Shaping a nanobody against MraZ

The starting design is a nanobody that sits against a largely helical surface of MraZ, a transcriptional regulator from a Phycisphaerae bacterium. All structures and binding effects here are computed, not measured.

Target: MLFTGQTERSIDEKQRISIPKEMRKAFVTEDGSAVVYASPGPNDSIWLWPELKFEAWASMLEQSGLQEEVEMELAREIFSKTSRLEIDKAGRIRLPEKLLKFAQIERQAMLLGVQTHLEVVDANNRGASEDEIMPQQLRDLMHRVRKSRAQRP

Starting nanobody: QVQLVESGGRLVQTGGSLRLSCAASGDTKNIYVMGWFRQAPGKEREFVAAITGSEGRTYYADSVAGRFTISRDNAKNTVALQMNSLKPEDTAIYYCAAKDLISAVYEYDYWGQGTQVTVSS

Modelled complex:
């Protein structure tokens, strides 16, 4: 499933945020449980991953061109701050306080579909975010992906 | 996006010292690693040094350990490379690089354009 679009959601007093109904099945694992991996993301964000997509992203670190000691430090910083969350019967997840503080998210959030996962940002901190695709940003992303492939031995 | 600008590359004599600087601008809040690479003519780019995290842990290539020191000024978003006891084999284009803690790929995300260091015998 590709994650697309943007949706505003509130975060309640118990730190819960609703996953859009049409996206919930993407988080169902092989054993039938509905699970979200919540990791720190860039630009004051939280990334919400289906299990298989998280595992694929995590495995890329082992194949990186980084120096081993730097790679190990990055792994500690990312995975020690990642939580495995269950989606409740109402379709909500409870975001850890540490991740909300990391992302500076208070009561209103924006959920952005970013292909393989959801990105959660504070609704007031989208930056100068537009409802429009900015071609240069997309072009920059594609350049980085191609550069990564070209640098492999 | 992040822009990296190196400065300080020049001609120096063997045994001399040189300090390179790299200034980061733009959306720098996600940067976790800053470092230096170098590329001599006809050779592949090689790692020189890196500084990471809020604690500022440092890592060096064996070829420069004990001679080069990487440091960071978080207030100015700059990283410096102090190069002492320079040798002709240190001659290269030196590139600043930075990596966000989290990105779509696990490699350095940003690169400067390079600054030339030439060590004469």
């Amino acid at each position: 499933m590709l994650f697309t679009g943007q949706t505003e959601r509130s975060i309640d007093e118990k730190q819960r945020i609703s996953i859009p109904k049409e996206m919930r099945k993407a988080f169902v694992t092989e054993d039938g449980s509905a699970v979200v991996y919540a990791s720190p993301g860039p630009n004051d964000s939280i990334w919400l991953w289906p299990e298989l997509k998280f595992e694929a992203w995590a495995s890329m670190l082992e194949q990186s061109g980084l120096q081993e000691e730097v790679e190990m430090e990055l792994a500690r910083e990312i995975f020690s701050k990642t939580s495995r969350l269950e989606i409740d019967k109402a379709g909500r997840i409870r975001l850890p306080e540490k991740l909300l503080k990391f992302a500076q998210i208070e009561r209103q959030a924006m959920l952005l579909g970013v292909q393989t996962h959801l990105e959660v940002v504070d609704a007031n901190n989208r930056g100068a975010s537009e409802d429009e695709i900015m071609p240069q940003q997309l072009r920059d992303l594609m350049h980085r992906v191609r550069k990564s492939r070209a640098q492999r031995p | 996006q992040v822009q990296l600008v190196e400065s300080g590359g020049r001609l120096v004599q063997t045994g001399g010292s040189l300090r390179l600087s790299c200034a980061a601008s733009g959306d720098t809040k996600n940067i976790y690693v800053m470092g230096w690479f170098r590329q001599a003519p006809g050779k592949e780019r090689e790692f020189v040094a890196a500084i990471t995290g809020s604690e500022g842990r440092t890592y060096y290539a064996d070829s420069v350990a004990g001679r080069f020191t990487i440091s960071r000024d978080n207030a100015k978003n700059t990283v410096a490379l102090q190069m002492n006891s320079l040798k002709p084999e240190d001659t290269a284009i030196y590139y600043c690089a930075a990596k966000d803690l989290i990105s779509a790929v696990y490699e350095y995300d940003y690169w400067g354009q390079g600054t030339q260091v030439t060590v004469s015998s």

Numbering runs sequentially along each chain, without an antibody scheme. The binder's CDR3 loop lies across hydrophobic target residues, including W47, W57, M60 and I78. CDR1 reaches the target loop around N43, and both CDR1 and CDR2 meet the helix bearing V70 and E73. Each variant is compared with the parent, the best design so far.

What does Y59Q do in CDR2?

Result: It is predicted to be very harmful. The parent's Y59 rests against target E69 and V70 and hydrogen-bonds to E73, whereas the variant cannot be placed reliably. Glutamine can also hydrogen-bond, so the ring's reach and packing probably matter.

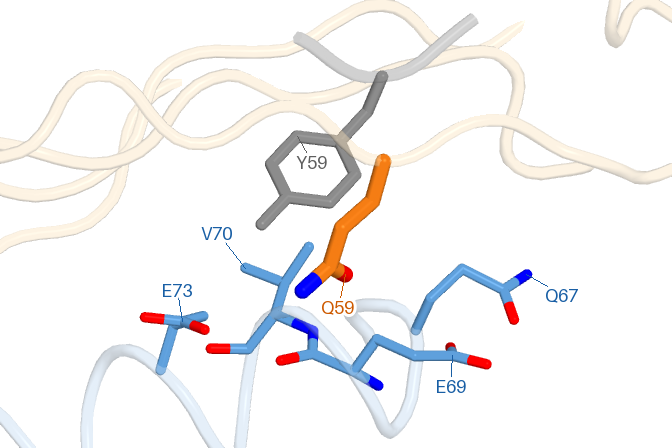
Y59Q beside target Q67, E69, V70 and E73, with the old side chain gray, the new one orange and target residues blue. Only one of the repeated predictions is pictured each time, with dashes for its possible hydrogen bonds; only those that persist from model to model count as bonds in the text.

What if Y59Q comes with Y110F in CDR3?

Result: The pair is also predicted to be very harmful. Phenylalanine retains the ring that meets target R144, but no dependable pose emerges. Y59Q alone could account for this.

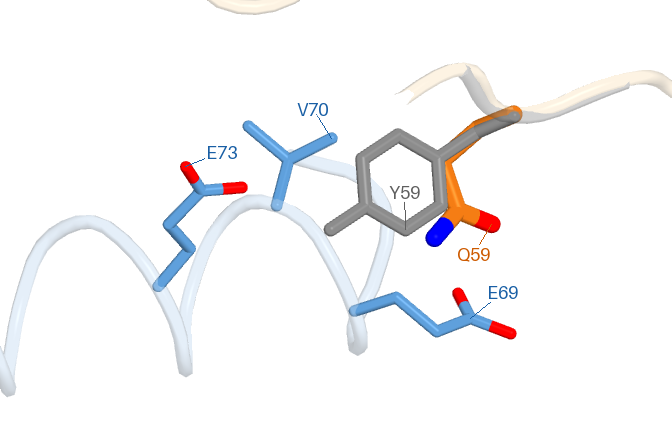
Y59Q, laid onto the earlier pose, with target E69, V70 and E73.

How does Y106F fare in CDR3?

Result: This substitution is predicted to be helpful and enters the parent. The ring gives up a hydrogen bond to the target's W57 backbone, keeps its packing against W57, M60 and L61, and adds I78. This greasy patch seems to prefer a nonpolar ring, even though binder I102 loosens from target W57 and binder Y110 from R144.

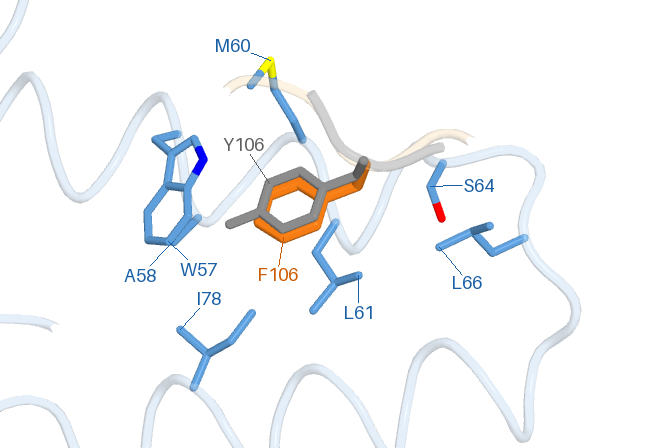
Y106F among target W57, M60, L61 and I78.

What follows from A104G and F106Y, both in CDR3?

Result: Together they are predicted to be very harmful, leaving the pose uncertain. F106Y undoes the previous gain. Binder A104 only grazes target W47, W57 and M60, so any added cost of glycine may come from loop flexibility.

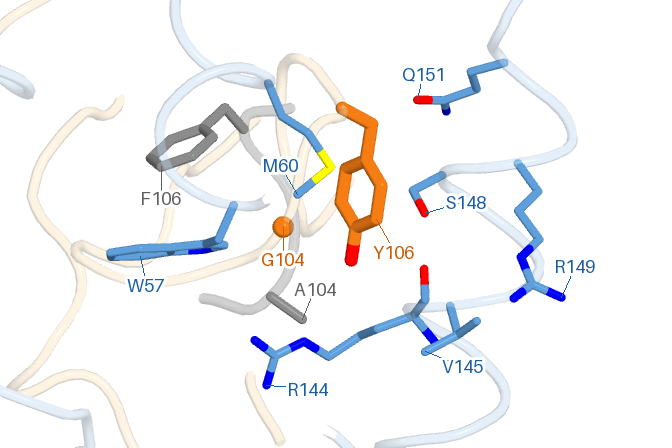
F106Y and A104G, laid onto the earlier pose, near target W57, M60 and R144.

How about V33I in CDR1 with S103W in CDR3?

Result: The combination is predicted to be strongly harmful. In the parent, V33 touches target V70, and the S103 backbone hydrogen-bonds to target W57. A bulky tryptophan might disrupt that fit, but there is no trustworthy structure to check.

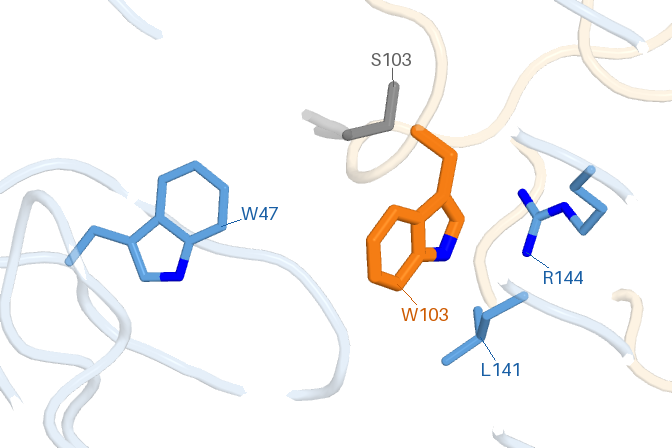
S103W with target W47, L141 and R144.

Does Y110T in CDR3 make a difference?

Result: It is predicted to be very harmful, with no reliable placement. The parent's Y110 merely brushes target R144, so its contacts do not explain so large an effect.

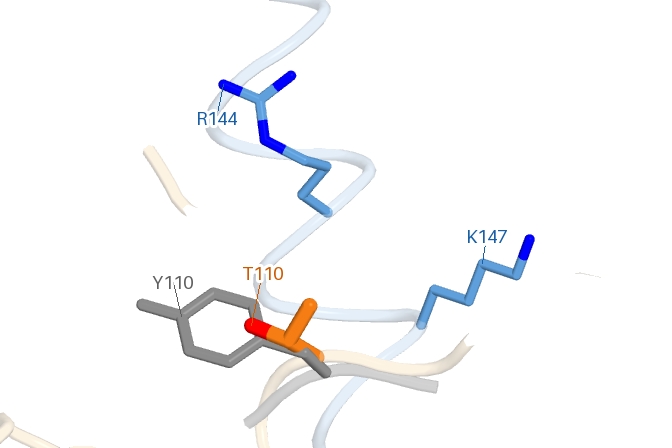
Y110T near target R144 and K147.

What happens with K29N in CDR1 and Y110W in CDR3?

Result: A strongly harmful effect is predicted, and the pose is unresolved. Asparagine lacks the charge for the parent's salt bridge from K29 to target D44, while tryptophan adds bulk near target R144. Either could be responsible.

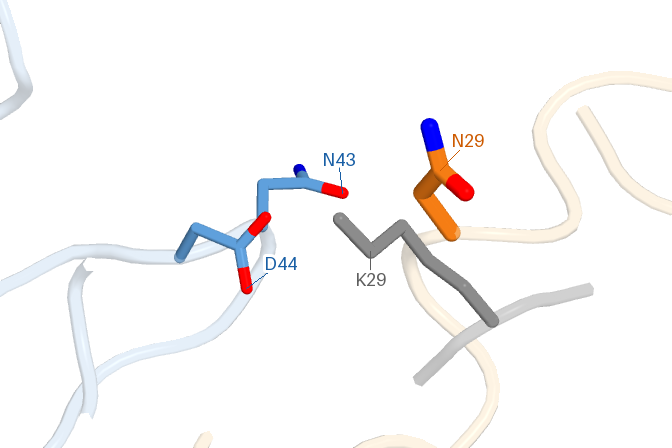
K29N beside target N43 and D44.

And K29S together with F106Y?

Result: This variant is predicted to be very harmful too. Serine cannot form the salt bridge to target D44, and tyrosine returns a hydroxyl to the hydrophobic patch around target W57. Both may contribute, though the new contacts cannot be modelled confidently.

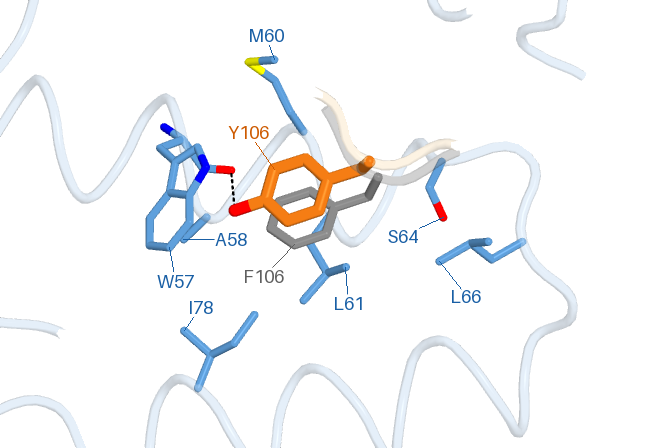
F106Y among target W57, M60, L61 and I78.

What comes of Y32L in CDR1 with L101I in CDR3?

Result: These are predicted to be very harmful together, giving no credible pose. The parent's Y32 hydrogen-bonds to target E73 and lies against L74 and E77, and leucine cannot supply that bond. Isoleucine's different branching may also fit poorly where binder L101 meets target E77 and I78.

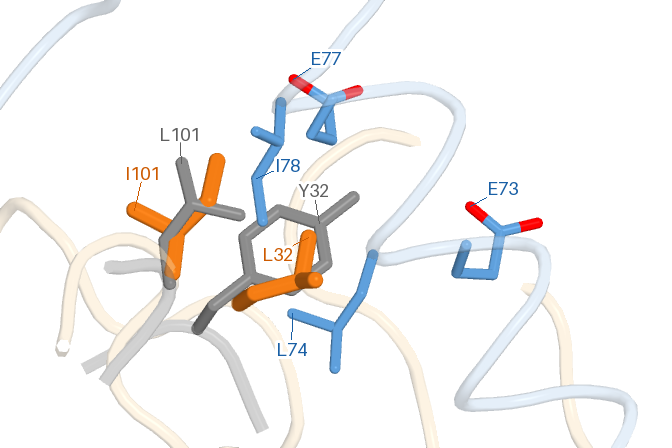
Y32L and L101I with target E73, L74, E77 and I78.

How do N30Y in CDR1 and V105Y in CDR3 fare?

Result: They are predicted to be very helpful, and both are carried forward. Binder N30 touches target P42 and hydrogen-bonds to N43, while Y30 lies against N43 and D44 and hydrogen-bonds to D44. Binder Y105 keeps valine's contact with target M60, and binder L101 slips from I78. The larger rings may cover the surface better, but neither can be credited separately.

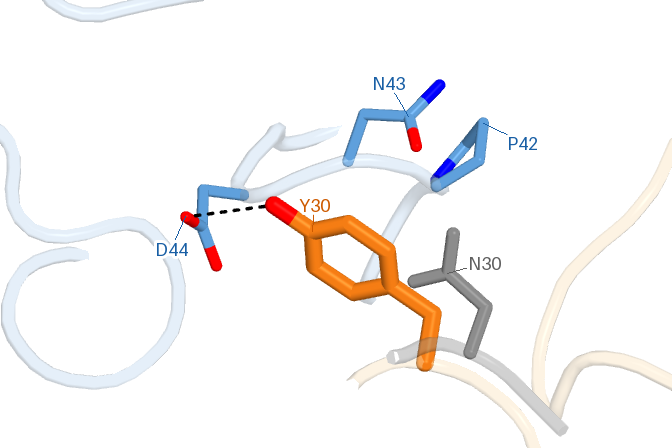
N30Y beside target P42, N43 and D44.

What about V33I in CDR1 with I102V in CDR3?

Result: Predicted to be helpful, this pair gives the new parent. Binder I33 still meets target V70. V102 retains isoleucine's contacts with target P40, G41, P42, W47 and I78 and adds W57. Elsewhere, binder L101 gains target F102 and binder E107 gains S64, while binder Y32 loses L74. Small size changes may let the loops settle better. The tolerance of I33 here also suggests that S103W was the earlier problem.

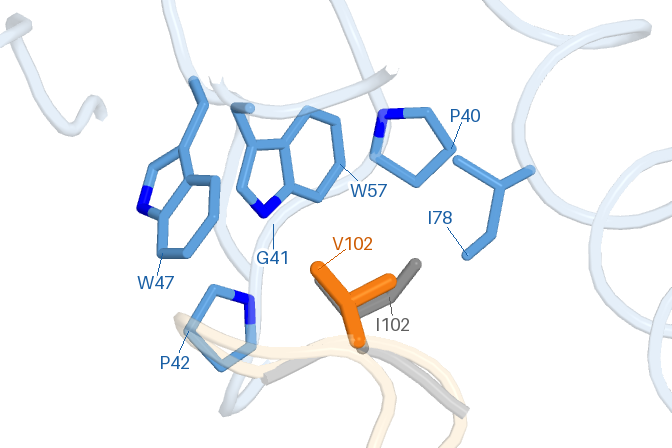
I102V among target P40, P42, W47, W57 and I78.

What do Y30F in CDR1 and D109K in CDR3 do?

Result: They are predicted to be severely harmful, and no firm pose is found. Y30F removes the hydroxyl available to bond with target D44. D109K replaces the salt-bridge partner of target R144 with a positive charge, which would be expected to repel it.

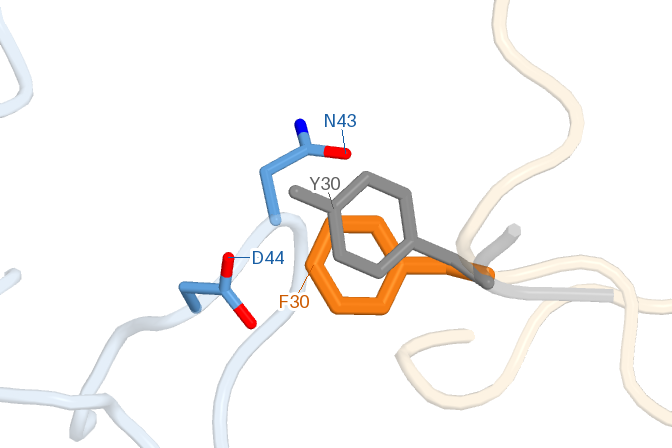
Y30F, laid onto the earlier pose, with target N43 and D44.

How does the parent respond to D27L in CDR1 and L101R in CDR3?

Result: The change is predicted to be harmful. Binder position 27 hardly reaches target N43 either way. R101 forms a salt bridge with target E77 and still touches F102, but loses I78 and approaches the positive K81. Binder Y32 gains a hydrogen bond to E77, while binder E107 leaves S64. Lost packing and repulsion plausibly outweigh the new polar contacts.

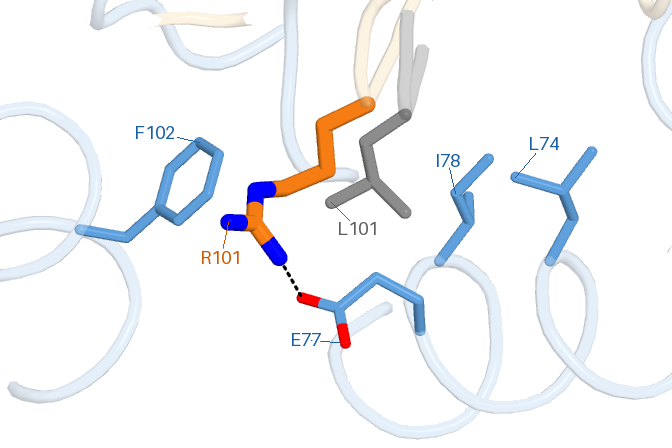
L101R with target L74, E77, I78 and F102.

What is the effect of I33E in CDR1 with S103F in CDR3?

Result: It is predicted to be very harmful, leaving the binder's position in doubt. Glutamate brings charge to a nonpolar contact with target V70. Phenylalanine, like tryptophan before it, may crowd the loop where its backbone bonds to target W57.

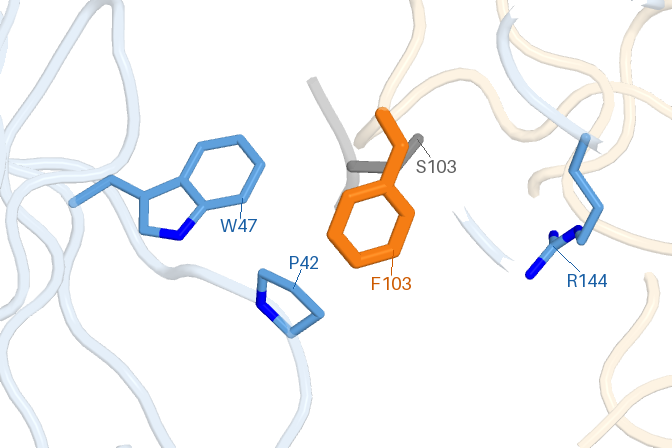
S103F near target P42, W47 and R144.

What happens when CDR3 takes Y105V and Y108S?

Result: This pairing is predicted to be strongly harmful. The parent's Y105 leans on target M60 and its Y108 on target L66. Shrinking both probably removes useful packing, although no reliable pose confirms it.

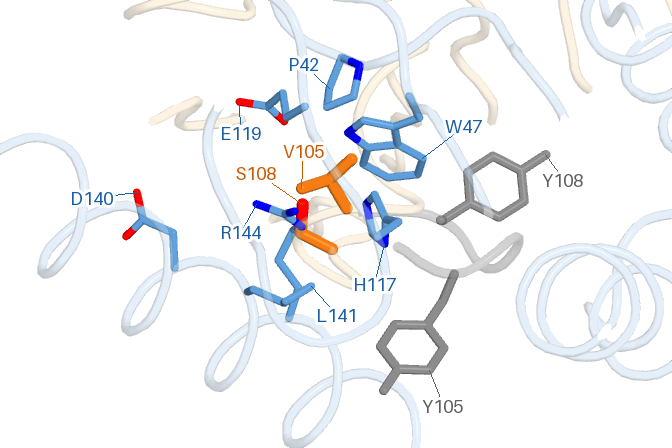
Y105V and Y108S, laid onto the earlier pose, with target P42, W47, L141 and R144.

The best design carries N30Y, V33I, I102V, V105Y and Y106F, and is predicted to be far better than the start.

Final nanobody: QVQLVESGGRLVQTGGSLRLSCAASGDTKYIYIMGWFRQAPGKEREFVAAITGSEGRTYYADSVAGRFTISRDNAKNTVALQMNSLKPEDTAIYYCAAKDLVSAYFEYDYWGQGTQVTVSS

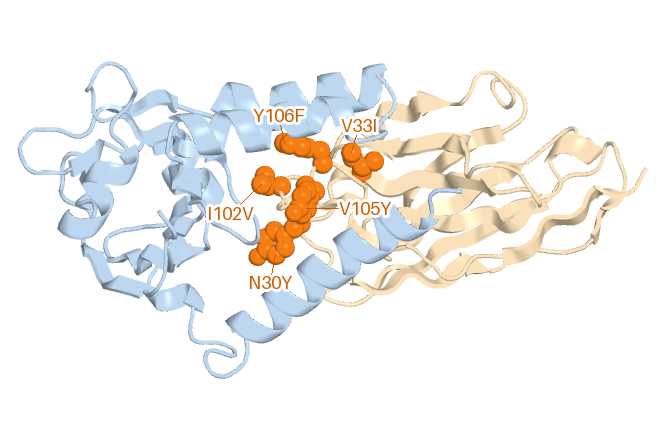
The final complex, with the target pale blue, the binder pale orange and side chains that differ from the start as orange spheres.

Against MraZ, the predictions favor a closely fitted hydrophobic CDR3: valine at 102 and phenylalanine at 106 around target W57 and I78, leucine at 101, and tyrosines at 105 and 108 against target M60 and L66. Binder position 33 suits a nonpolar side chain against V70. Around this core, they favor binder Y32, T52 and Y59 hydrogen-bonding to target E73, binder K29 and Y30 engaging D44, and an acidic binder residue 109 facing R144.

Much of this evidence comes from paired substitutions, so individual roles remain inferences. Single substitutions argue against glutamine at binder position 59, threonine at 110 and a ring hydroxyl at 106. The pairs suggest keeping 103 small, preserving the salt bridges, and avoiding charge at 33 and 101.